The site on this target, a cupin type-2 domain-containing protein, posed a mixed chemical problem: a minibinder had to cover greasy side chains, satisfy exposed backbone groups and accommodate charged residues, all on one surface. Every structure and binding outcome here was computed rather than measured.

Target sequence: MEKVAIDEVDVVNNPLGVHSVRKPVSGALGTDDFAMNYFELEPGESFSGGLHTHHDQEEVFYVQEGEATFEVGREREEVSVAAGEVIRFAPGEFQMGTNESDERTIGFALGAPKARHDFEEMESIVPCRECGEETAHELDLTEEGAFHLTCTECGTEFTMG

Starting binder, 88 residues: GKLNISAEVYKDENGRRQVTVKVNIDELIEELQDFIAYAGGKPTNREMAEFVVSELVENSSEEYSDDELKDILYTLMQVIQLFQIPYF

This is the structural model for those sequences.
Amino acid sequence: MEKVAIDEVDVVNNPLGVHSVRKPVSGALGTDDFAMNYFELEPGESFSGGLHTHHDQEEVFYVQEGEATFEVGREREEVSVAAGEVIRFAPGEFQMGTNESDERTIGFALGAPKARHDFEEMESIVPCRECGEETAHELDLTEEGAFHLTCTECGTEFTMG
Amino acid sequence: GKLNISAEVYKDENGRRQVTVKVNIDELIEELQDFIAYAGGKPTNREMAEFVVSELVENSSEEYSDDELKDILYTLMQVIQLFQIPYF
Repeated sequence: MEKVAIDEVDVVNNPLGVHSVRKPVSGALGTDDFAMNYFELEPGESFSGGLHTHHDQEEVFYVQEGEATFEVGREREEVSVAAGEVIRFAPGEFQMGTNESDERTIGFALGAPKARHDFEEMESIVPCRECGEETAHELDLTEEGAFHLTCTECGTEFTMG
Repeated sequence: GKLNISAEVYKDENGRRQVTVKVNIDELIEELQDFIAYAGGKPTNREMAEFVVSELVENSSEEYSDDELKDILYTLMQVIQLFQIPYF
């Protein structure tokens, strides 16, 4: 049996300031089968900086305080999640959650099974200049550790690193 | 600071557009963090990518056409978005 106080869990934030507080609660508990992160989002902040999916993981978001707006699918259909509500994304469903309100949002994100952060199982929706619209891109790392992205519609490739 | 960055835009043997950007990822993240602090609020992915393109033009010995710069800009927007996706 493990118990932690969220106040005592260390903050591990995104390096580009996507959210003010992220606490990897599942790491502190030592969970084996799922990841769980506590978030505090100031107005305009997000759980993630982009519309994405994990093909190897389902995700659940619980809003404890305030509200979050989720963009769902490639069409970015908006779904509001208020305090006391939960939302689930199956593997392959695109999502991005943002605090579009003027007050702080407190919530949790869960991912199961616990991800290895295998970039090959993730897709991100970004503009493709060749296609002239936003498309899904597959991510890979080269043997040298560079990022390699491929547009799933036209096959245009990018390497950076 | 001066970011050591270069890029190449070309078509492969199948006619597909390819973009390669050479940069140290940790240095790029540090430069973006400085830009965010200077901006006084959270810039858009496009604004961050435009900042990196300005560094490329200023610091690279190569010259780029307007179309090449647009290709590089879109590519940088893609990578900047990836830096912002938390891994659970």

Each trial made one swap in the baseline, the best binder up to that point.

## Trial 1: Gln78

The swap was glutamine 78 to glycine, in the binder's third helix. The glutamine had packed against target Val126 and hydrogen-bonded to target His137 and the Pro127 backbone. With glycine, the binder was predicted to grip the target far better, and this became the baseline. Gly78 only grazed the target, while binder Val79 gained contact with target Phe147. Removing bulk probably let the helix seat better, outweighing the lost hydrogen bonds.

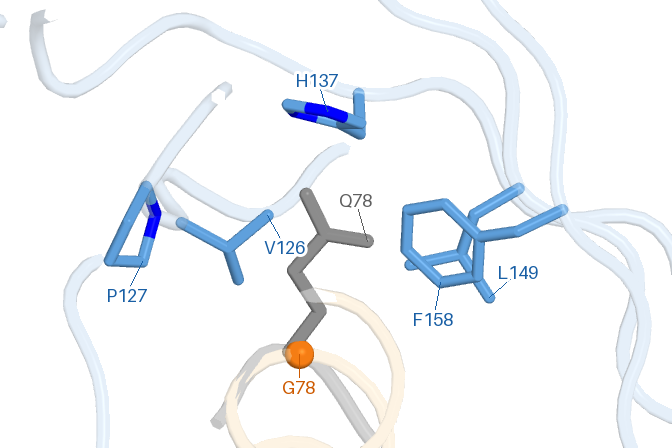
Glutamine 78 (gray) to glycine (orange), with target Val126, Pro127, His137, Leu149 and Phe158 in blue. These views use one predicted model apiece and draw its polar contacts as dashes; the text goes by what most predictions agree on, which may be fewer bonds.

## Trial 2: Phe83

Phenylalanine 83 to methionine replaced a third-helix ring lying against target Leu16 and Phe147. The modelled hold was essentially unchanged, and the baseline stayed. Methionine lost Phe147 but kept Leu16 and a backbone hydrogen bond to target Asn14, suggesting that a flexible hydrophobic chain sufficed.

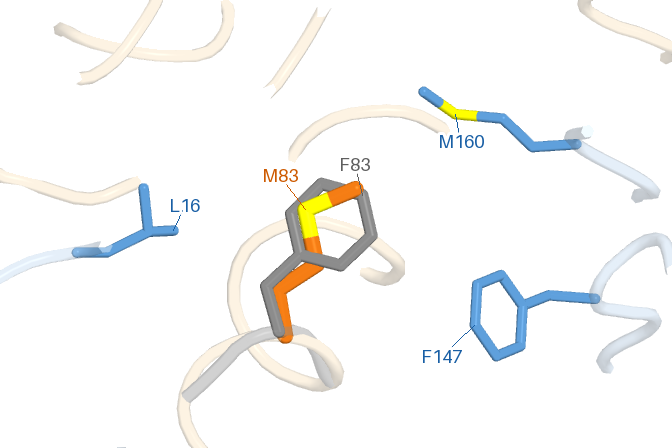
Phenylalanine 83 to methionine, with target Leu16, Phe147 and Met160.

## Trial 3: Lys70

Lysine 70 to glutamate reversed a third-helix charge that sat against target Arg129. This variant was the stronger predicted binder and became the baseline. Glu70 still touched the arginine, although binder Gln81 lost a hydrogen bond to target Ser124. No new salt bridge appeared, so relief of repulsion between positive charges was the likely benefit.

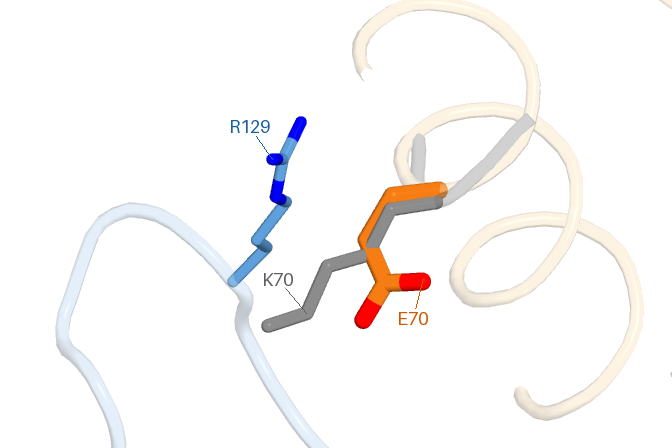
Lysine 70 to glutamate, beside target Arg129.

## Trial 4: Leu82

Leucine 82 to tyrosine enlarged a third-helix residue that met target Leu139 and Phe147. The swap lowered predicted affinity and was dropped. Tyrosine kept Leu139 but traded Phe147 for target Met122 and Ser124, perhaps because its larger, polar-tipped ring fitted the leucine's hydrophobic niche poorly.

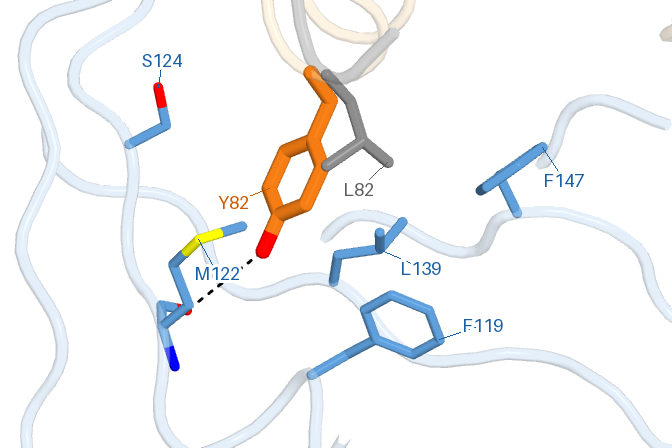
Leucine 82 to tyrosine, among target Phe119, Met122, Ser124, Leu139 and Phe147.

## Trial 5: Leu32

Leucine 32 to glycine removed a first-helix side chain resting on target Leu16. The variant was computed to be a far weaker binder than the baseline and was discarded. It could not be placed reliably on the target, so its contacts were uncertain. Glycine may have cost both hydrophobic packing and helix stability.

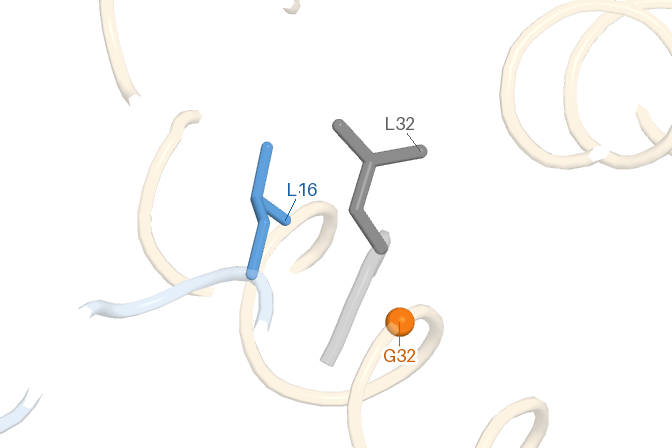
Leucine 32 to glycine, with target Leu16.

## Trial 6: Leu69

Leucine 69 to lysine altered a third-helix position with no consistent target contact. When it was introduced, predicted binding held steady, and leucine stayed. Lysine found no lasting partner on the target either, which probably explained the tolerance.

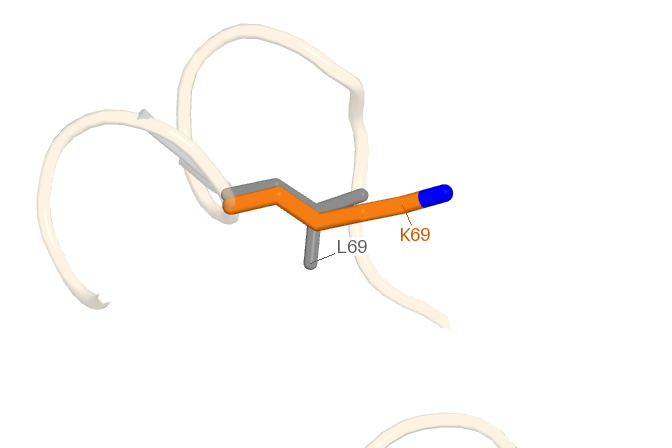
Leucine 69 to lysine, with no target residue near enough to draw.

## Trial 7: Met77

Methionine 77 to arginine changed a third-helix residue that leaned on target Pro127. With arginine, the binder was expected to grip worse, so methionine remained. The proline contact survived, leaving the decline unexplained by contacts, though a positive charge may have been unwelcome against that nonpolar ring.

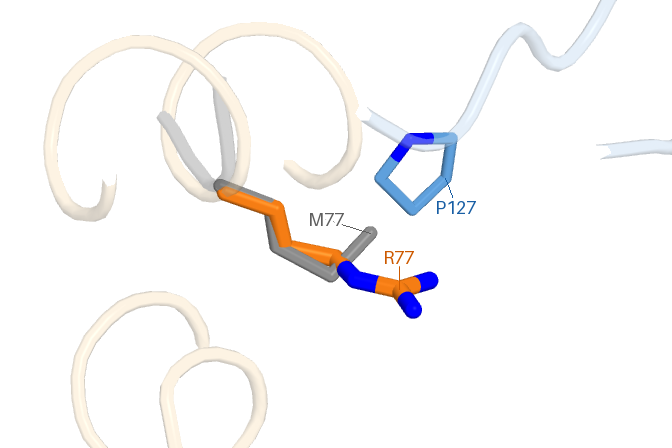
Methionine 77 to arginine, beside target Pro127.

## Trial 8: Ile85

Isoleucine 85 to glutamine fell in the binder's tail loop, where isoleucine nestled against target Gly50, His52 and Met122. The predicted hold loosened, and the swap was set aside. Glutamine merely brushed the target, and binder Gln84 and Phe88 lost some packing. A flexible polar chain apparently filled this spot poorly, and gains elsewhere, including at target Glu157, did not compensate.

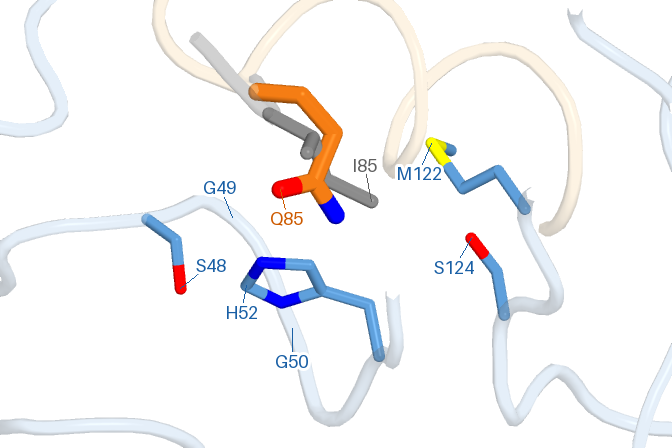
Isoleucine 85 to glutamine, near target Gly50, His52, Met122 and Ser124.

## Trial 9: Thr75

Threonine 75 to glycine removed a third-helix side chain that pressed on target Phe158. The variant was modelled as the stronger binder and became the baseline. Gly75 scarcely reached Phe158, and binder Leu82 lost target Leu139, but binder Arg17 and Val19 gained backbone hydrogen bonds with target Glu157. The extra room may have let the binder's second strand pair more fully with the target's strand.

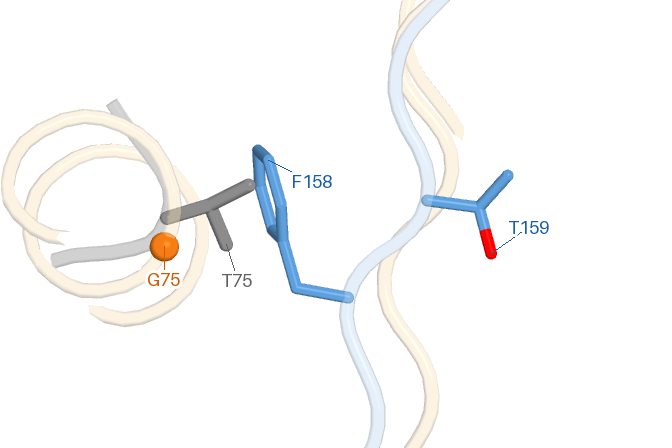
Threonine 75 to glycine, with target Phe158 and Thr159.

## Trial 10: Asp67

Aspartate 67 to tryptophan replaced a third-helix residue that held target Arg129 through a salt bridge and a backbone hydrogen bond. The swap kept predicted affinity near baseline and was not adopted. Tryptophan preserved the hydrogen bond and lay against the arginine, so new packing may have offset the lost salt bridge.

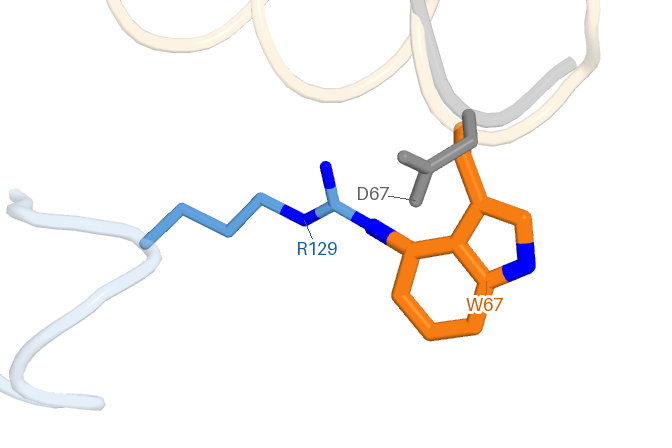
Aspartate 67 to tryptophan, beside target Arg129.

## Trial 11: Gln81

Glutamine 81 to tyrosine changed a third-helix residue that touched target Gly50 and Val126 and hydrogen-bonded to the backbone of target Ile125. The variant was a far weaker predicted binder and was rejected. Tyrosine kept the packing but lost the hydrogen bond, while binder Met77, Leu82 and Ile85 gave up contacts despite some gains nearby. The ring probably could not replace the amide's bond and disturbed its neighbours.

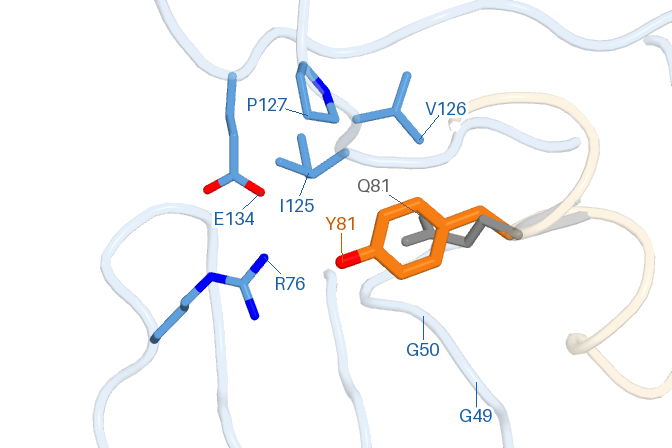
Glutamine 81 to tyrosine, near target Gly49, Gly50, Ile125, Val126 and Pro127.

## Trial 12: Ile36

Isoleucine 36 to valine shortened a first-helix side chain touching target Leu16. When it entered the baseline, computed binding held steady, and isoleucine was retained. Valine only skimmed Leu16, suggesting that this contact was peripheral.

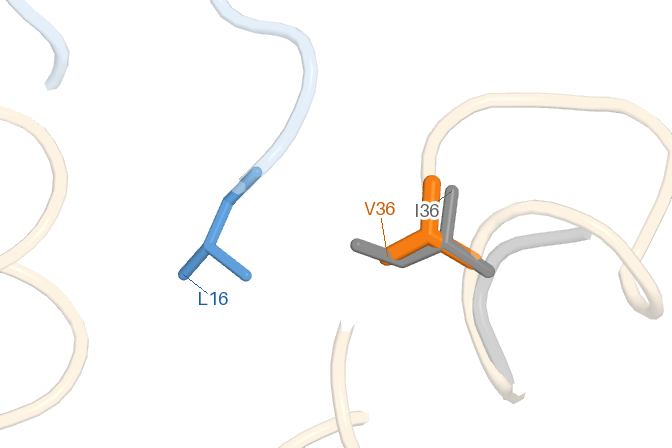
Isoleucine 36 to valine, with target Leu16.

## Trial 13: Ile85

Isoleucine 85 to histidine replaced the tail residue then packed against target Ser48, Gly50, His52 and Met122. With histidine, the binder was predicted to grip about the same, and the baseline stood. Histidine kept His52 and Met122 and hydrogen-bonded to target His54. Since glutamine had lost that packing, filling the space seemed to matter more than being nonpolar.

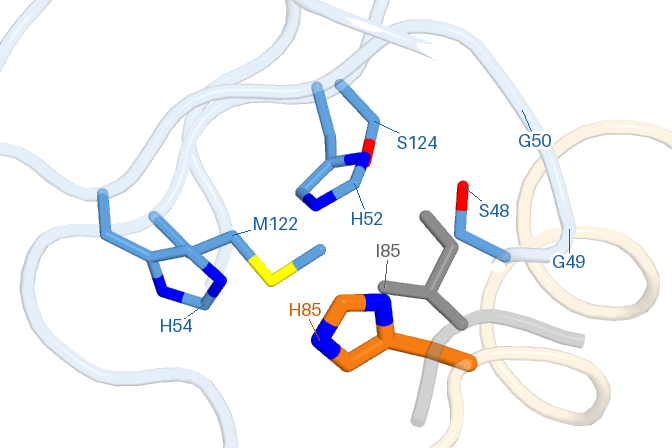
Isoleucine 85 to histidine, near target Ser48, Gly50, His52, His54 and Met122.

## Trial 14: Phe88

Phenylalanine 88 to valine shrank the binder's terminal residue, whose ring met target Ala35, Asn37, Phe39 and Ala109. The modelled hold was about the same, and phenylalanine stayed. Valine touched target Gly111 instead and kept a backbone hydrogen bond to target Gln57, though not the one to Ala115. The contacts did not explain why these losses cost so little.

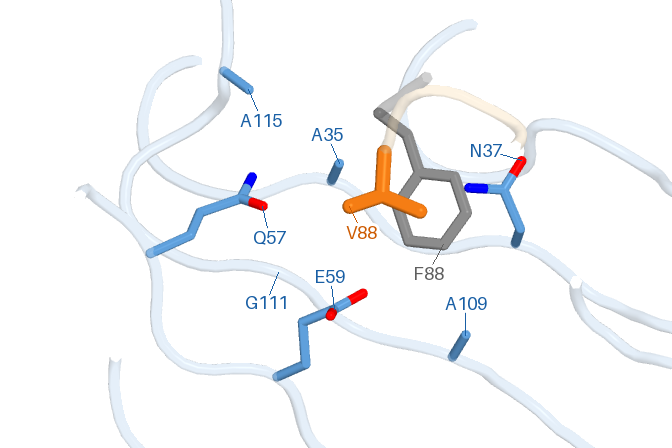
Phenylalanine 88 to valine, among target Ala35, Asn37, Gln57, Ala109, Gly111 and Ala115.

## Trial 15: Tyr87

Tyrosine 87 to phenylalanine took the hydroxyl from a tail residue lying against target Ala115, His117 and Phe119. The variant was predicted to be neither stronger nor weaker and was not kept. The ring stayed on Phe119 and otherwise met target His54 and Met122, so the hydroxyl appeared dispensable.

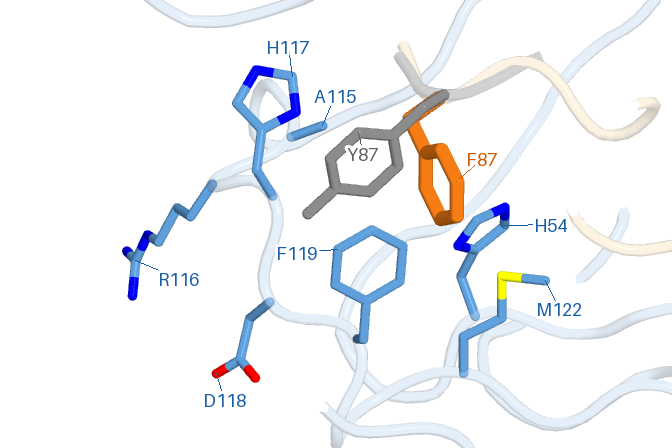
Tyrosine 87 to phenylalanine, near target His54, Ala115, His117, Phe119 and Met122.

## What the predictions favored

The best design combined glutamine 78 to glycine, lysine 70 to glutamate and threonine 75 to glycine. It was predicted to bind far better than the start, with a confidently modelled interface.

Final binder: GKLNISAEVYKDENGRRQVTVKVNIDELIEELQDFIAYAGGKPTNREMAEFVVSELVENSSEEYSDDELEDILYGLMGVIQLFQIPYF

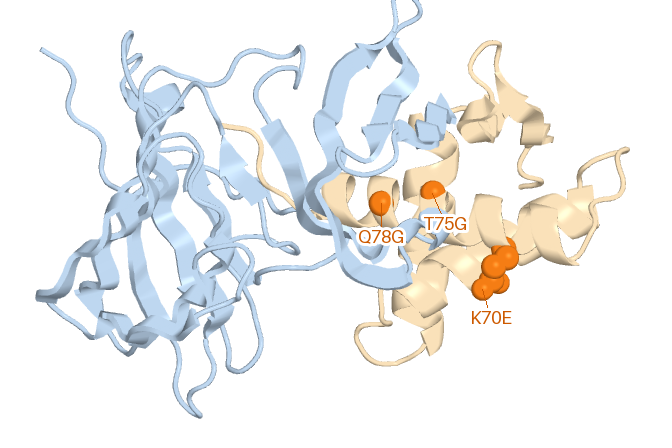
The final complex, with the target pale blue, the binder pale orange and the changed side chains as orange spheres.

The predictions favored a close-fitting third helix, with glycine at binder positions 75 and 78, beside a strand pairing with the target backbone from Glu157 to Gly161. Near target Arg129, they preferred glutamate to lysine at position 70. They also favored keeping nonpolar binder residues, with Leu32 against target Leu16, Met77 against target Pro127 and Leu82 against target Phe147. Binder position 81 did best with an amide reaching the target backbone, and position 85 with a side chain that packed well, whether isoleucine or histidine.

Binder positions 36, 67, 69, 83, 87 and 88 tolerated the swaps tried. The choices to avoid, by these predictions, were arginine at 77, tyrosine at 82, glutamine at 85 and, above all, glycine at 32 and tyrosine at 81.